Biochemist: A tryptophan on one of the target's strands is the most distinctive residue of this site. The target is an immunoglobulin-like domain-containing protein from an unclassified Enterococcus, possibly just one domain of it.

Its sequence is: MNIFKNQQRPKPPQLEIQINDYNVSNDQQISGFYTGGVLEQAKLIVNSAVLSTGGDFDNGNFTYWVGVNVLTTSDTVQLEFYSGGSLVTTKEVNITED

The starting design, a 90-residue minibinder, is: DKLKLISAAAEEIMELIEKVIKEASPSEKKTAKELKQMLDVFKSVVKNVKDAKMVEILEQHLRDARVYLSLFSSDNAKEAIKIIDDVLNN

Structural biologist: That is the target's Trp65, and the binder meets it and its surroundings with helices 2 and 3. Every structure, gain and loss we discuss is a computational estimate, not a measurement.

Biochemist: Each step edits the current lead, initially the starting design. Should M38V be avoided?

Structural biologist: In this design, yes; predicted binding drops sharply. The binder's Met38, on helix 2, lies against the target's Trp65. With valine, no reliable complex emerges, perhaps because the shorter side chain leaves the ring poorly covered here.

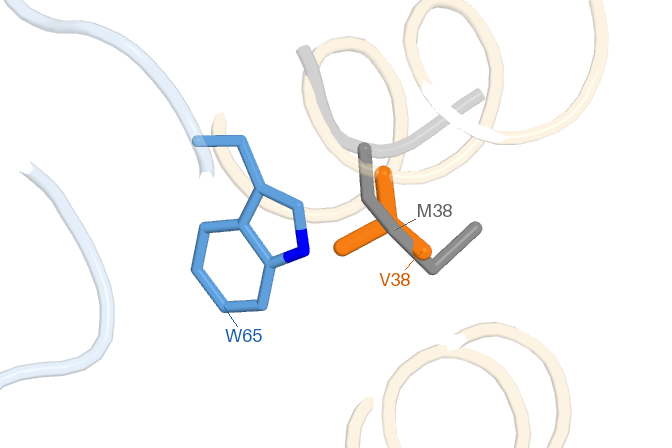
M38V overlaid on the earlier pose beside Trp65, with the old side chain gray, the new one orange and target residues blue. Here and below, any dashes link polar atoms that lie close in one sampled model; a bond that most other predictions lack is treated as absent in the text.

Biochemist: Is Q60W likely to gain or lose affinity?

Structural biologist: It is predicted to lose a great deal. The binder's Gln60, on helix 3, touches the target's Val68 and Asn69 and hydrogen bonds to the Val68 backbone. The variant has no dependable pose; a rigid indole may fit this loop badly.

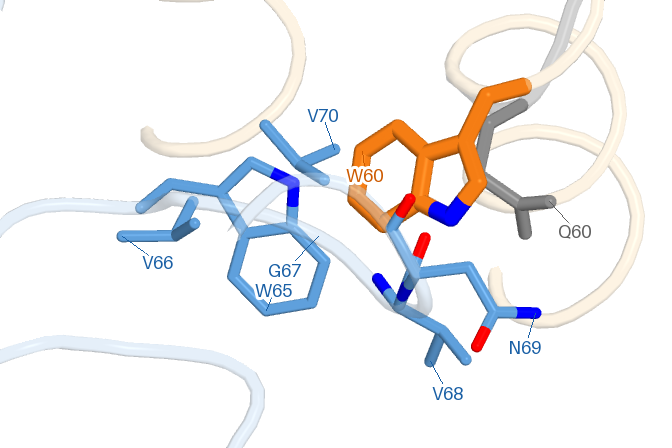
Q60W overlaid on the earlier pose, with target residues Trp65 through Val70.

Biochemist: Suppose someone swaps in Y68F. Is that an upgrade?

Structural biologist: Yes, a predicted upgrade. On helix 3, both the old and new rings rest against the target's Trp65, so the hydroxyl seems dispensable. The binder's Gln60 loses touch with the target's Asn69, and the contacts don't explain the gain. Y68F joins the current lead.

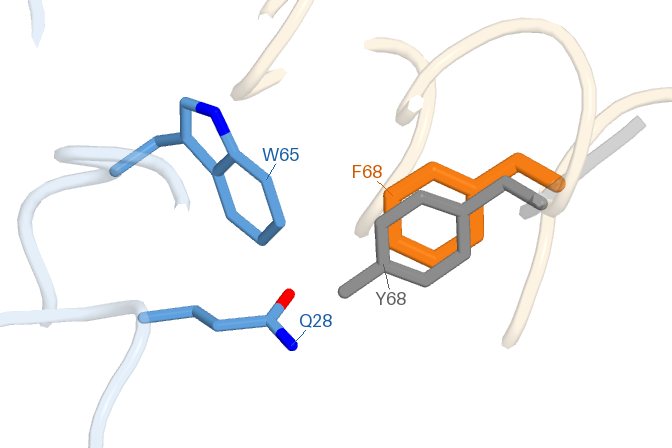
Y68F with the target's Gln28 and Trp65.

Biochemist: Should we steer clear of V41H?

Structural biologist: Yes, modelled binding falls steeply. The binder's Val41, on helix 2, nestles against the target's Tyr64 and Trp65. Histidine leaves the docking uncertain, and is probably too large and polar for that spot.

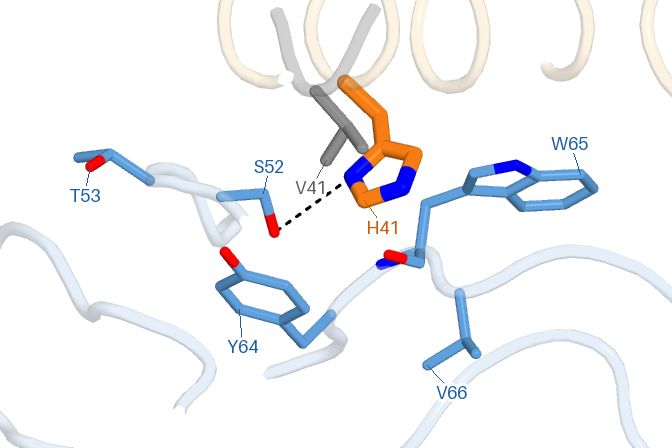
V41H with the target's Ser52, Thr53, Tyr64, Trp65 and Val66.

Biochemist: Assess S44T: more affinity or less?

Structural biologist: Far less, by prediction. The binder's Ser44, on helix 2, sits against the target's Ser52 and Thr53 and hydrogen bonds to the Thr53 backbone. Threonine keeps a hydroxyl, yet gives no trustworthy pose. Its extra methyl may crowd the strand.

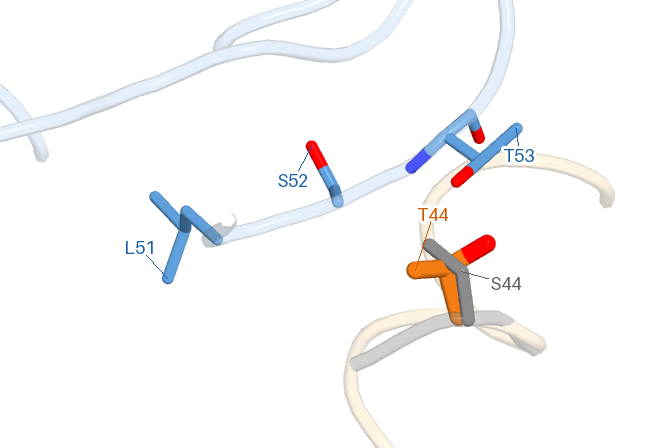
S44T overlaid on the earlier pose, with the target's Leu51, Ser52 and Thr53.

Biochemist: Would swapping in V45G be an upgrade?

Structural biologist: No, a large predicted downgrade. The binder's Val45 leans on the target's Ser52, and with glycine the complex is no longer well defined. Glycine removes that side-chain contact and may also loosen helix 2.

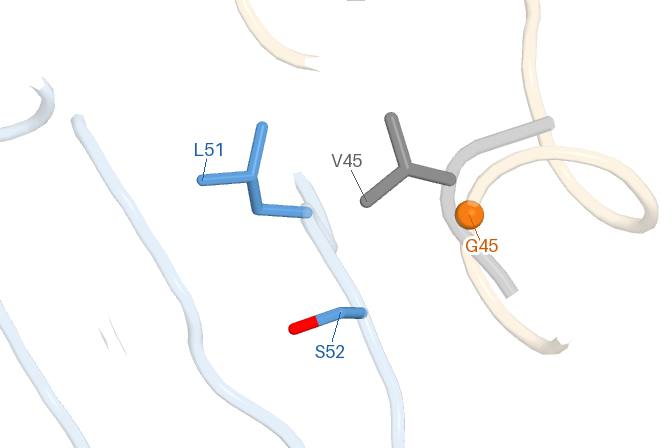
V45G with the target's Leu51 and Ser52.

Biochemist: Should K30E together with K53R be avoided?

Structural biologist: As a pair, yes; predicted binding drops sharply. Neither of the binder's lysines, Lys30 on helix 2 or Lys53 on helix 3, touches the target consistently, so old contacts don't explain why the pose becomes unreliable. K30E reverses a charge and K53R keeps one, but their effects can't be separated here.

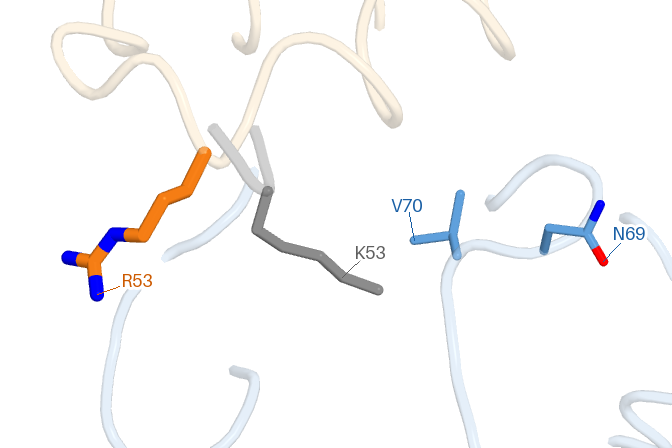
K53R overlaid on the earlier pose, with the target's Asn69 and Val70.

Biochemist: Is D40N likely to gain or lose affinity?

Structural biologist: Likely to lose it, the prediction says. On helix 2, aspartate and asparagine alike only graze the target's Thr53. The edit removes a negative charge, and farther off the binder's Ile57 loses contact with the target's Val70. That may contribute, though the link is unclear.

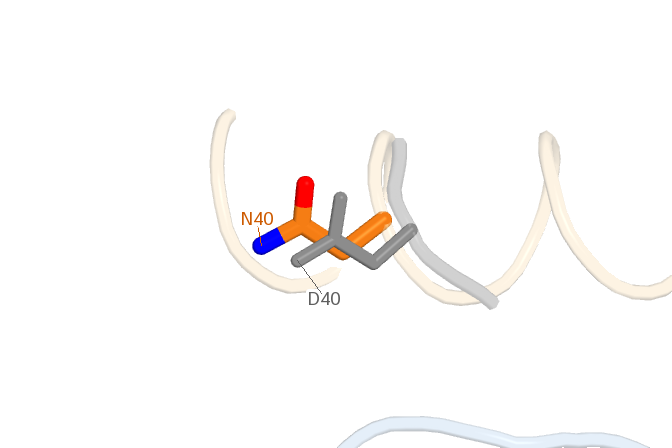
D40N, with no target residue close enough to be drawn.

Biochemist: Suppose Q37M and M38D go in together. An upgrade?

Structural biologist: No, a major downgrade in the model. The binder's Gln37, on helix 2, hydrogen bonds to the target's Gln29 and Thr63 and rests on Asp56, while its Met38 covers Trp65. No credible pose remains. Methionine can't replace those bonds, and aspartate would put a charge against the indole; either could be responsible.

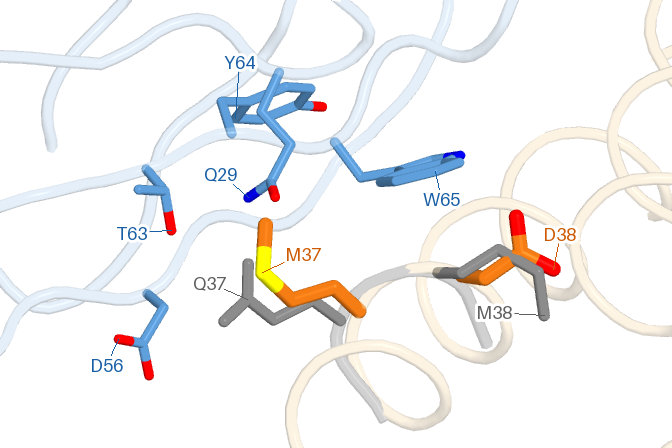
Q37M and M38D overlaid on the earlier pose, with the target's Gln29, Asp56, Thr63, Tyr64 and Trp65.

Biochemist: Is A10Y with M38L something to avoid?

Structural biologist: Yes, computed binding is much weaker, with no settled pose. The binder's Ala10, on helix 1, has no lasting target contact, though tyrosine there might disturb the fold. Leucine is hydrophobic like Met38, but branched, and may meet the target's Trp65 differently. Neither edit is isolated.

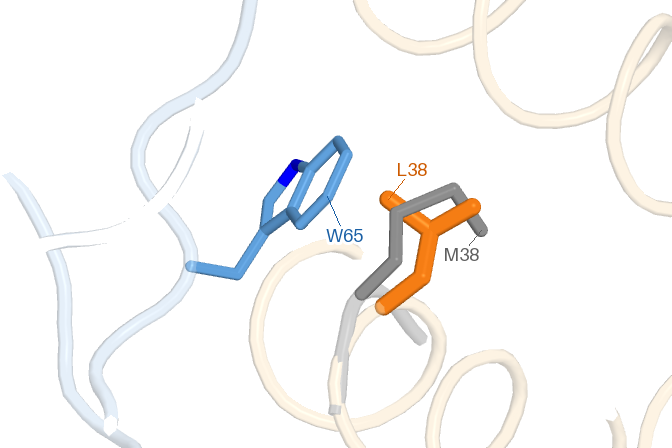
M38L overlaid on the earlier pose, with the target's Trp65.

Biochemist: Does Q60N stand to gain or lose affinity?

Structural biologist: It is expected to lose affinity. In the current lead, Gln60 lies against the target's Val68. Asparagine, one methylene shorter, only brushes Val68 and Asn69. Taken with the tryptophan result, this suggests the position needs reach without bulk.

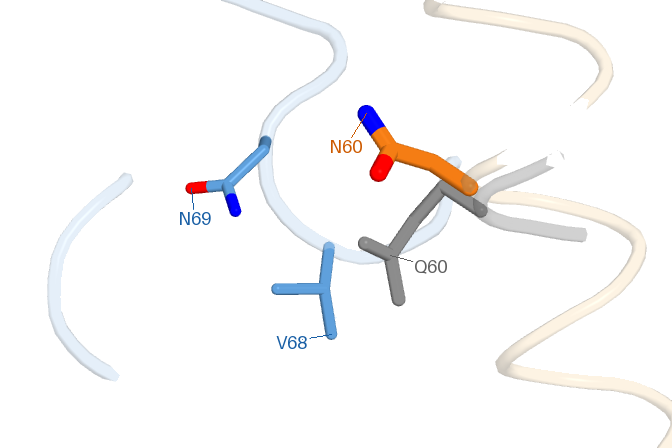
Q60N with the target's Val68 and Asn69.

Biochemist: Say someone swaps in V41L. Does binding improve?

Structural biologist: No, it is predicted to worsen greatly. Leucine preserves the hydrophobic character of the binder's Val41, yet can't be placed reliably against the target's Tyr64 and Trp65. As with histidine, I suspect there is too little room.

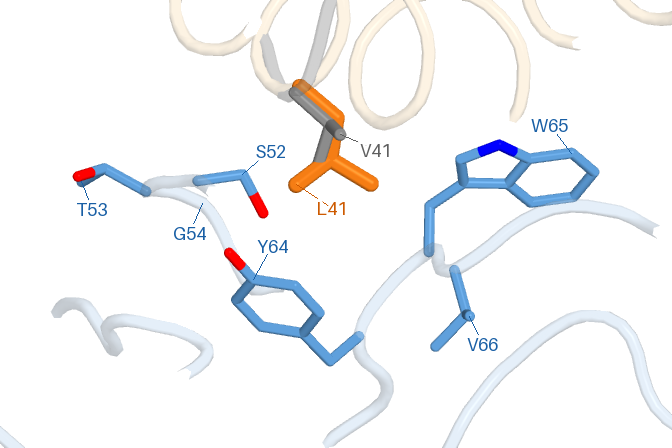
V41L overlaid on the earlier pose, with the target's Ser52 through Gly54 and Tyr64 through Val66.

Biochemist: Should M38A be avoided?

Structural biologist: Yes, predicted binding plunges. Alanine suits a helix, but strips away most of the side chain that meets the target's Trp65, and the docking becomes doubtful. As with valine, the ring may be left short of cover in this setting.

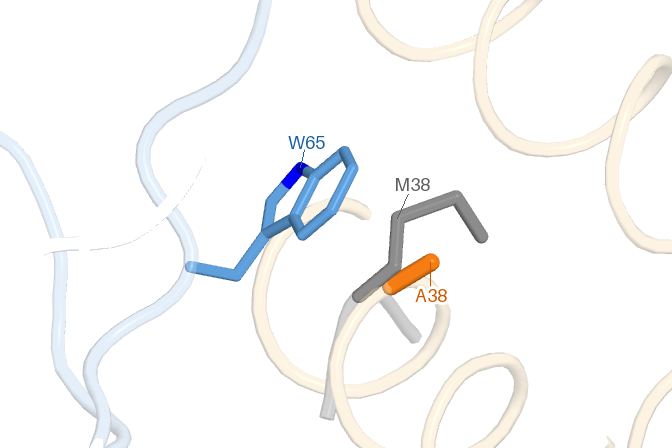
M38A overlaid on the earlier pose, with the target's Trp65.

Biochemist: Assess whether V41T gains or loses affinity.

Structural biologist: It loses heavily in the prediction, with no convincing pose. Threonine is nearly valine's shape, but would bring a hydroxyl to the target's Tyr64 and Trp65. Together, the variants at binder position 41 suggest that it must be both compact and nonpolar.

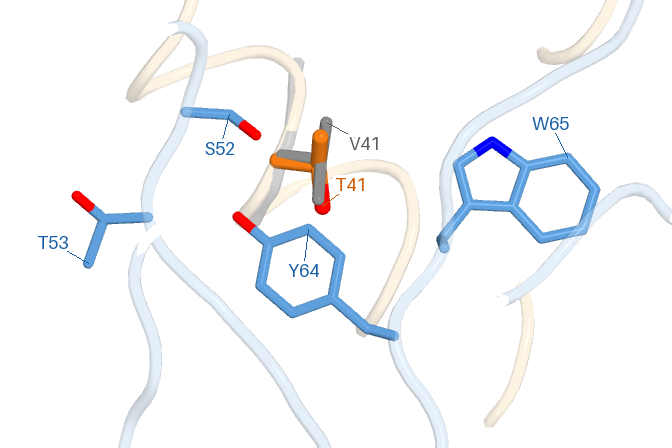
V41T with the target's Ser52, Thr53, Tyr64 and Trp65.

Biochemist: Suppose M38V and H61Y are swapped in together. Is that an upgrade?

Structural biologist: Yes, a large predicted upgrade, and both enter the current lead. The binder's His61, on helix 3, only skims the target's Trp65, Val66 and Val70. Tyr61 presses against Trp65 and Val66 and hydrogen bonds to the Val66 backbone, while Val38 keeps contact with Trp65. Elsewhere, the binder's Val41 now reaches the target's Ser52, its Val45 reaches Leu51, and its Asp64 hydrogen bonds to Trp65.

M38V fared badly alone, so tyrosine may supply cover that valine lacks, and the smaller valine may let the helices settle closer. But H61Y never appears alone, and the first step lacked Phe68, so neither edit can take the credit.

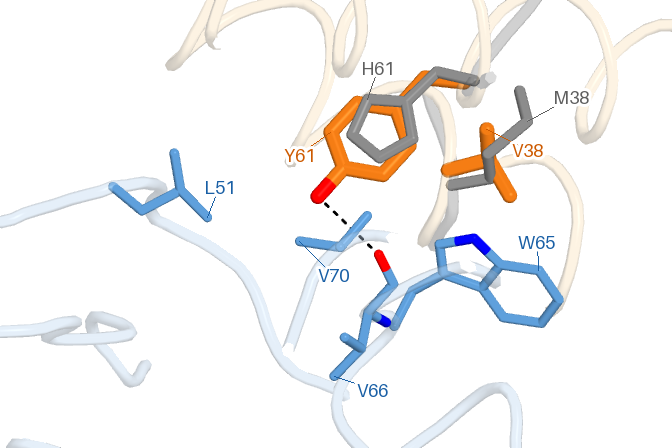
H61Y and M38V with the target's Leu51, Trp65, Val66 and Val70.

Biochemist: Should Q37V be avoided?

Structural biologist: Yes, modelled binding drops severely. The binder's Gln37 rests on the target's Asp56 and hydrogen bonds to Thr63, and valine yields no dependable complex. Like methionine earlier, it lacks the amide, which suggests this patch wants a polar partner.

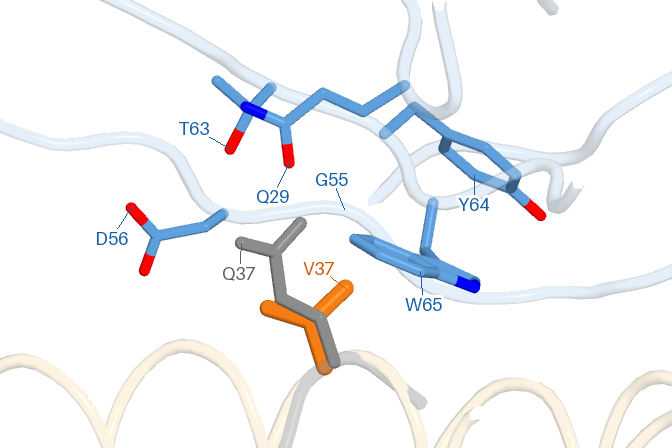
Q37V overlaid on the earlier pose, with the target's Gln29, Asp56, Thr63 and Trp65.

Biochemist: Is K53R on its own likely to gain or lose affinity?

Structural biologist: It is predicted to gain, and the current lead takes it on. The binder's Lys53 hardly reaches the target's Val70, whereas arginine hydrogen bonds to that residue's backbone, probably helped by its longer reach and broad guanidinium group. This casts suspicion on K30E in the earlier pair, although the lead has changed since then.

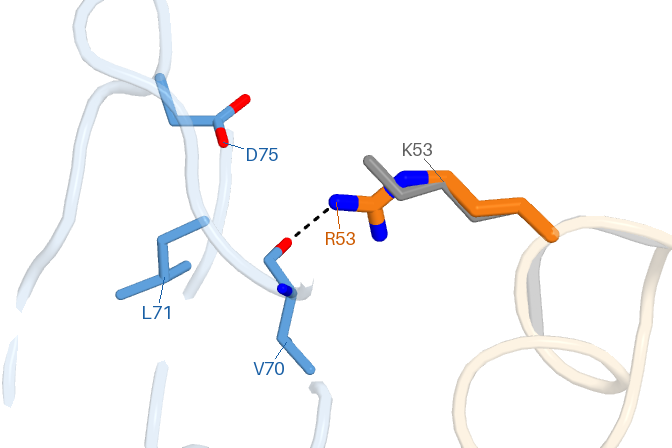
K53R with the target's Val70, Leu71 and Asp75.

Biochemist: Would swapping in Q37Y and D64W be an upgrade?

Structural biologist: No, a steep predicted downgrade, without a reliable pose. The binder's Gln37 touches the target's Asp56 and Thr63, hydrogen bonding to the latter. Its Asp64, on helix 3, lies against Trp65 and hydrogen bonds to it. Big rings could break those bonds or crowd the interface, and I can't say which edit matters more.

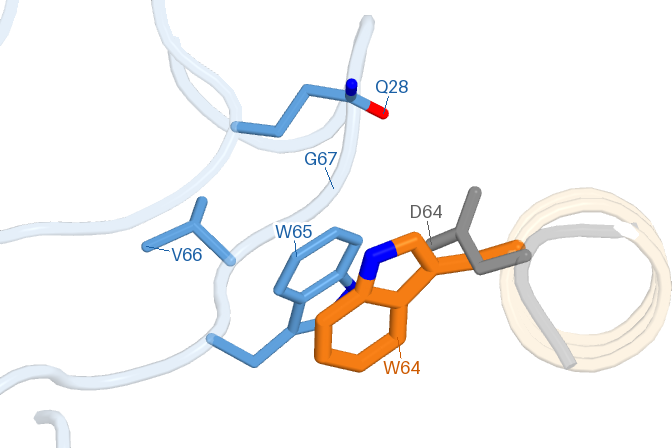
D64W overlaid on the earlier pose, with the target's Gln28, Trp65, Val66 and Gly67.

Biochemist: Should V45K with I57M be avoided?

Structural biologist: Yes, computed binding falls a long way. The binder's Val45 meets the target's Leu51 and Ser52, and its Ile57, on helix 3, meets Leu51 and Val70. The variant has no clear docking. Lysine would bring charge into a largely nonpolar patch, and flexible methionine may fill it less snugly; either could contribute.

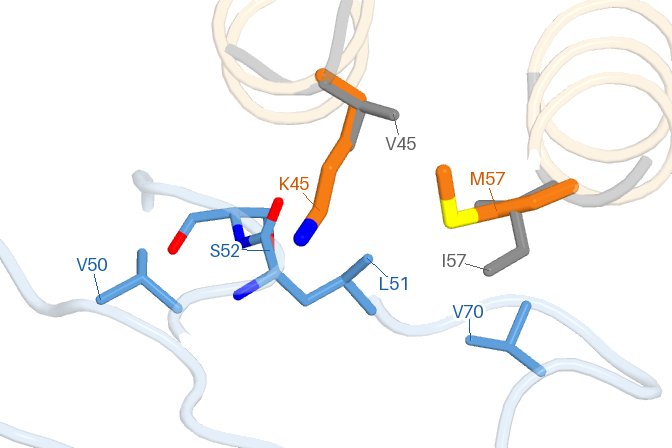
V45K and I57M overlaid on the earlier pose, with the target's Val50, Leu51, Ser52 and Val70.

Biochemist: Which design comes out best overall?

Structural biologist: The one carrying M38V, K53R, H61Y and Y68F. It is predicted to bind far better than the start, with a confidently modelled interface.

Its sequence is: DKLKLISAAAEEIMELIEKVIKEASPSEKKTAKELKQVLDVFKSVVKNVKDARMVEILEQYLRDARVFLSLFSSDNAKEAIKIIDDVLNN

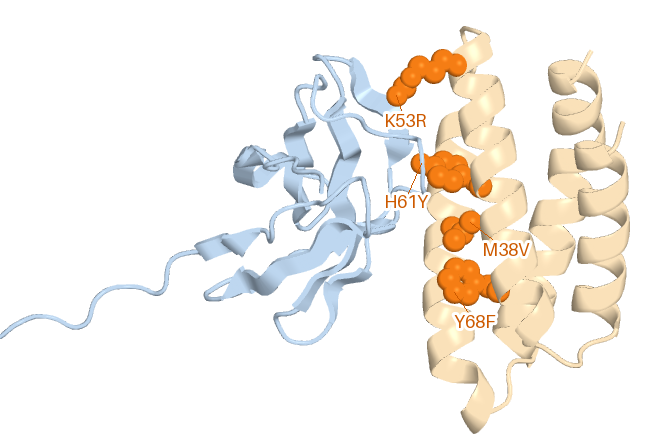
The whole final complex, target pale blue and binder pale orange, with side chains that differ from the start as orange spheres.

Biochemist: So what does this target want from a binder?

Structural biologist: The predictions favor surrounding the target's Trp65 with the binder's Val38, Tyr61, Asp64 and Phe68, combining nonpolar cover with a hydrogen bond from Asp64. Valine at 38 is favored only in company with Tyr61. Nearby, they favor compact, nonpolar Val41 against the target's Ser52 and Tyr64, and branched Val45 and Ile57 around its Leu51.

They also favor polar groups that reach the target's backbone: Ser44 to Thr53, Tyr61 to Val66 and Arg53 to Val70. The binder's Gln37 supplies an amide for Thr63, and Gln60 has the length to meet Val68. Its Lys33 forms a salt bridge with the target's Asp58, though no step tests that.

On the binder, the predictions argue against extra bulk at 41, 44 or 60, polarity at 41, glycine at 45, a shorter side chain at 60, neutralizing Asp40, replacing Gln37, and shrinking Met38 on its own. Even conservative edits can be costly here, so the models favor preserving the close fit of helix 2 while improving how helix 3 meets Trp65 and the loop after it.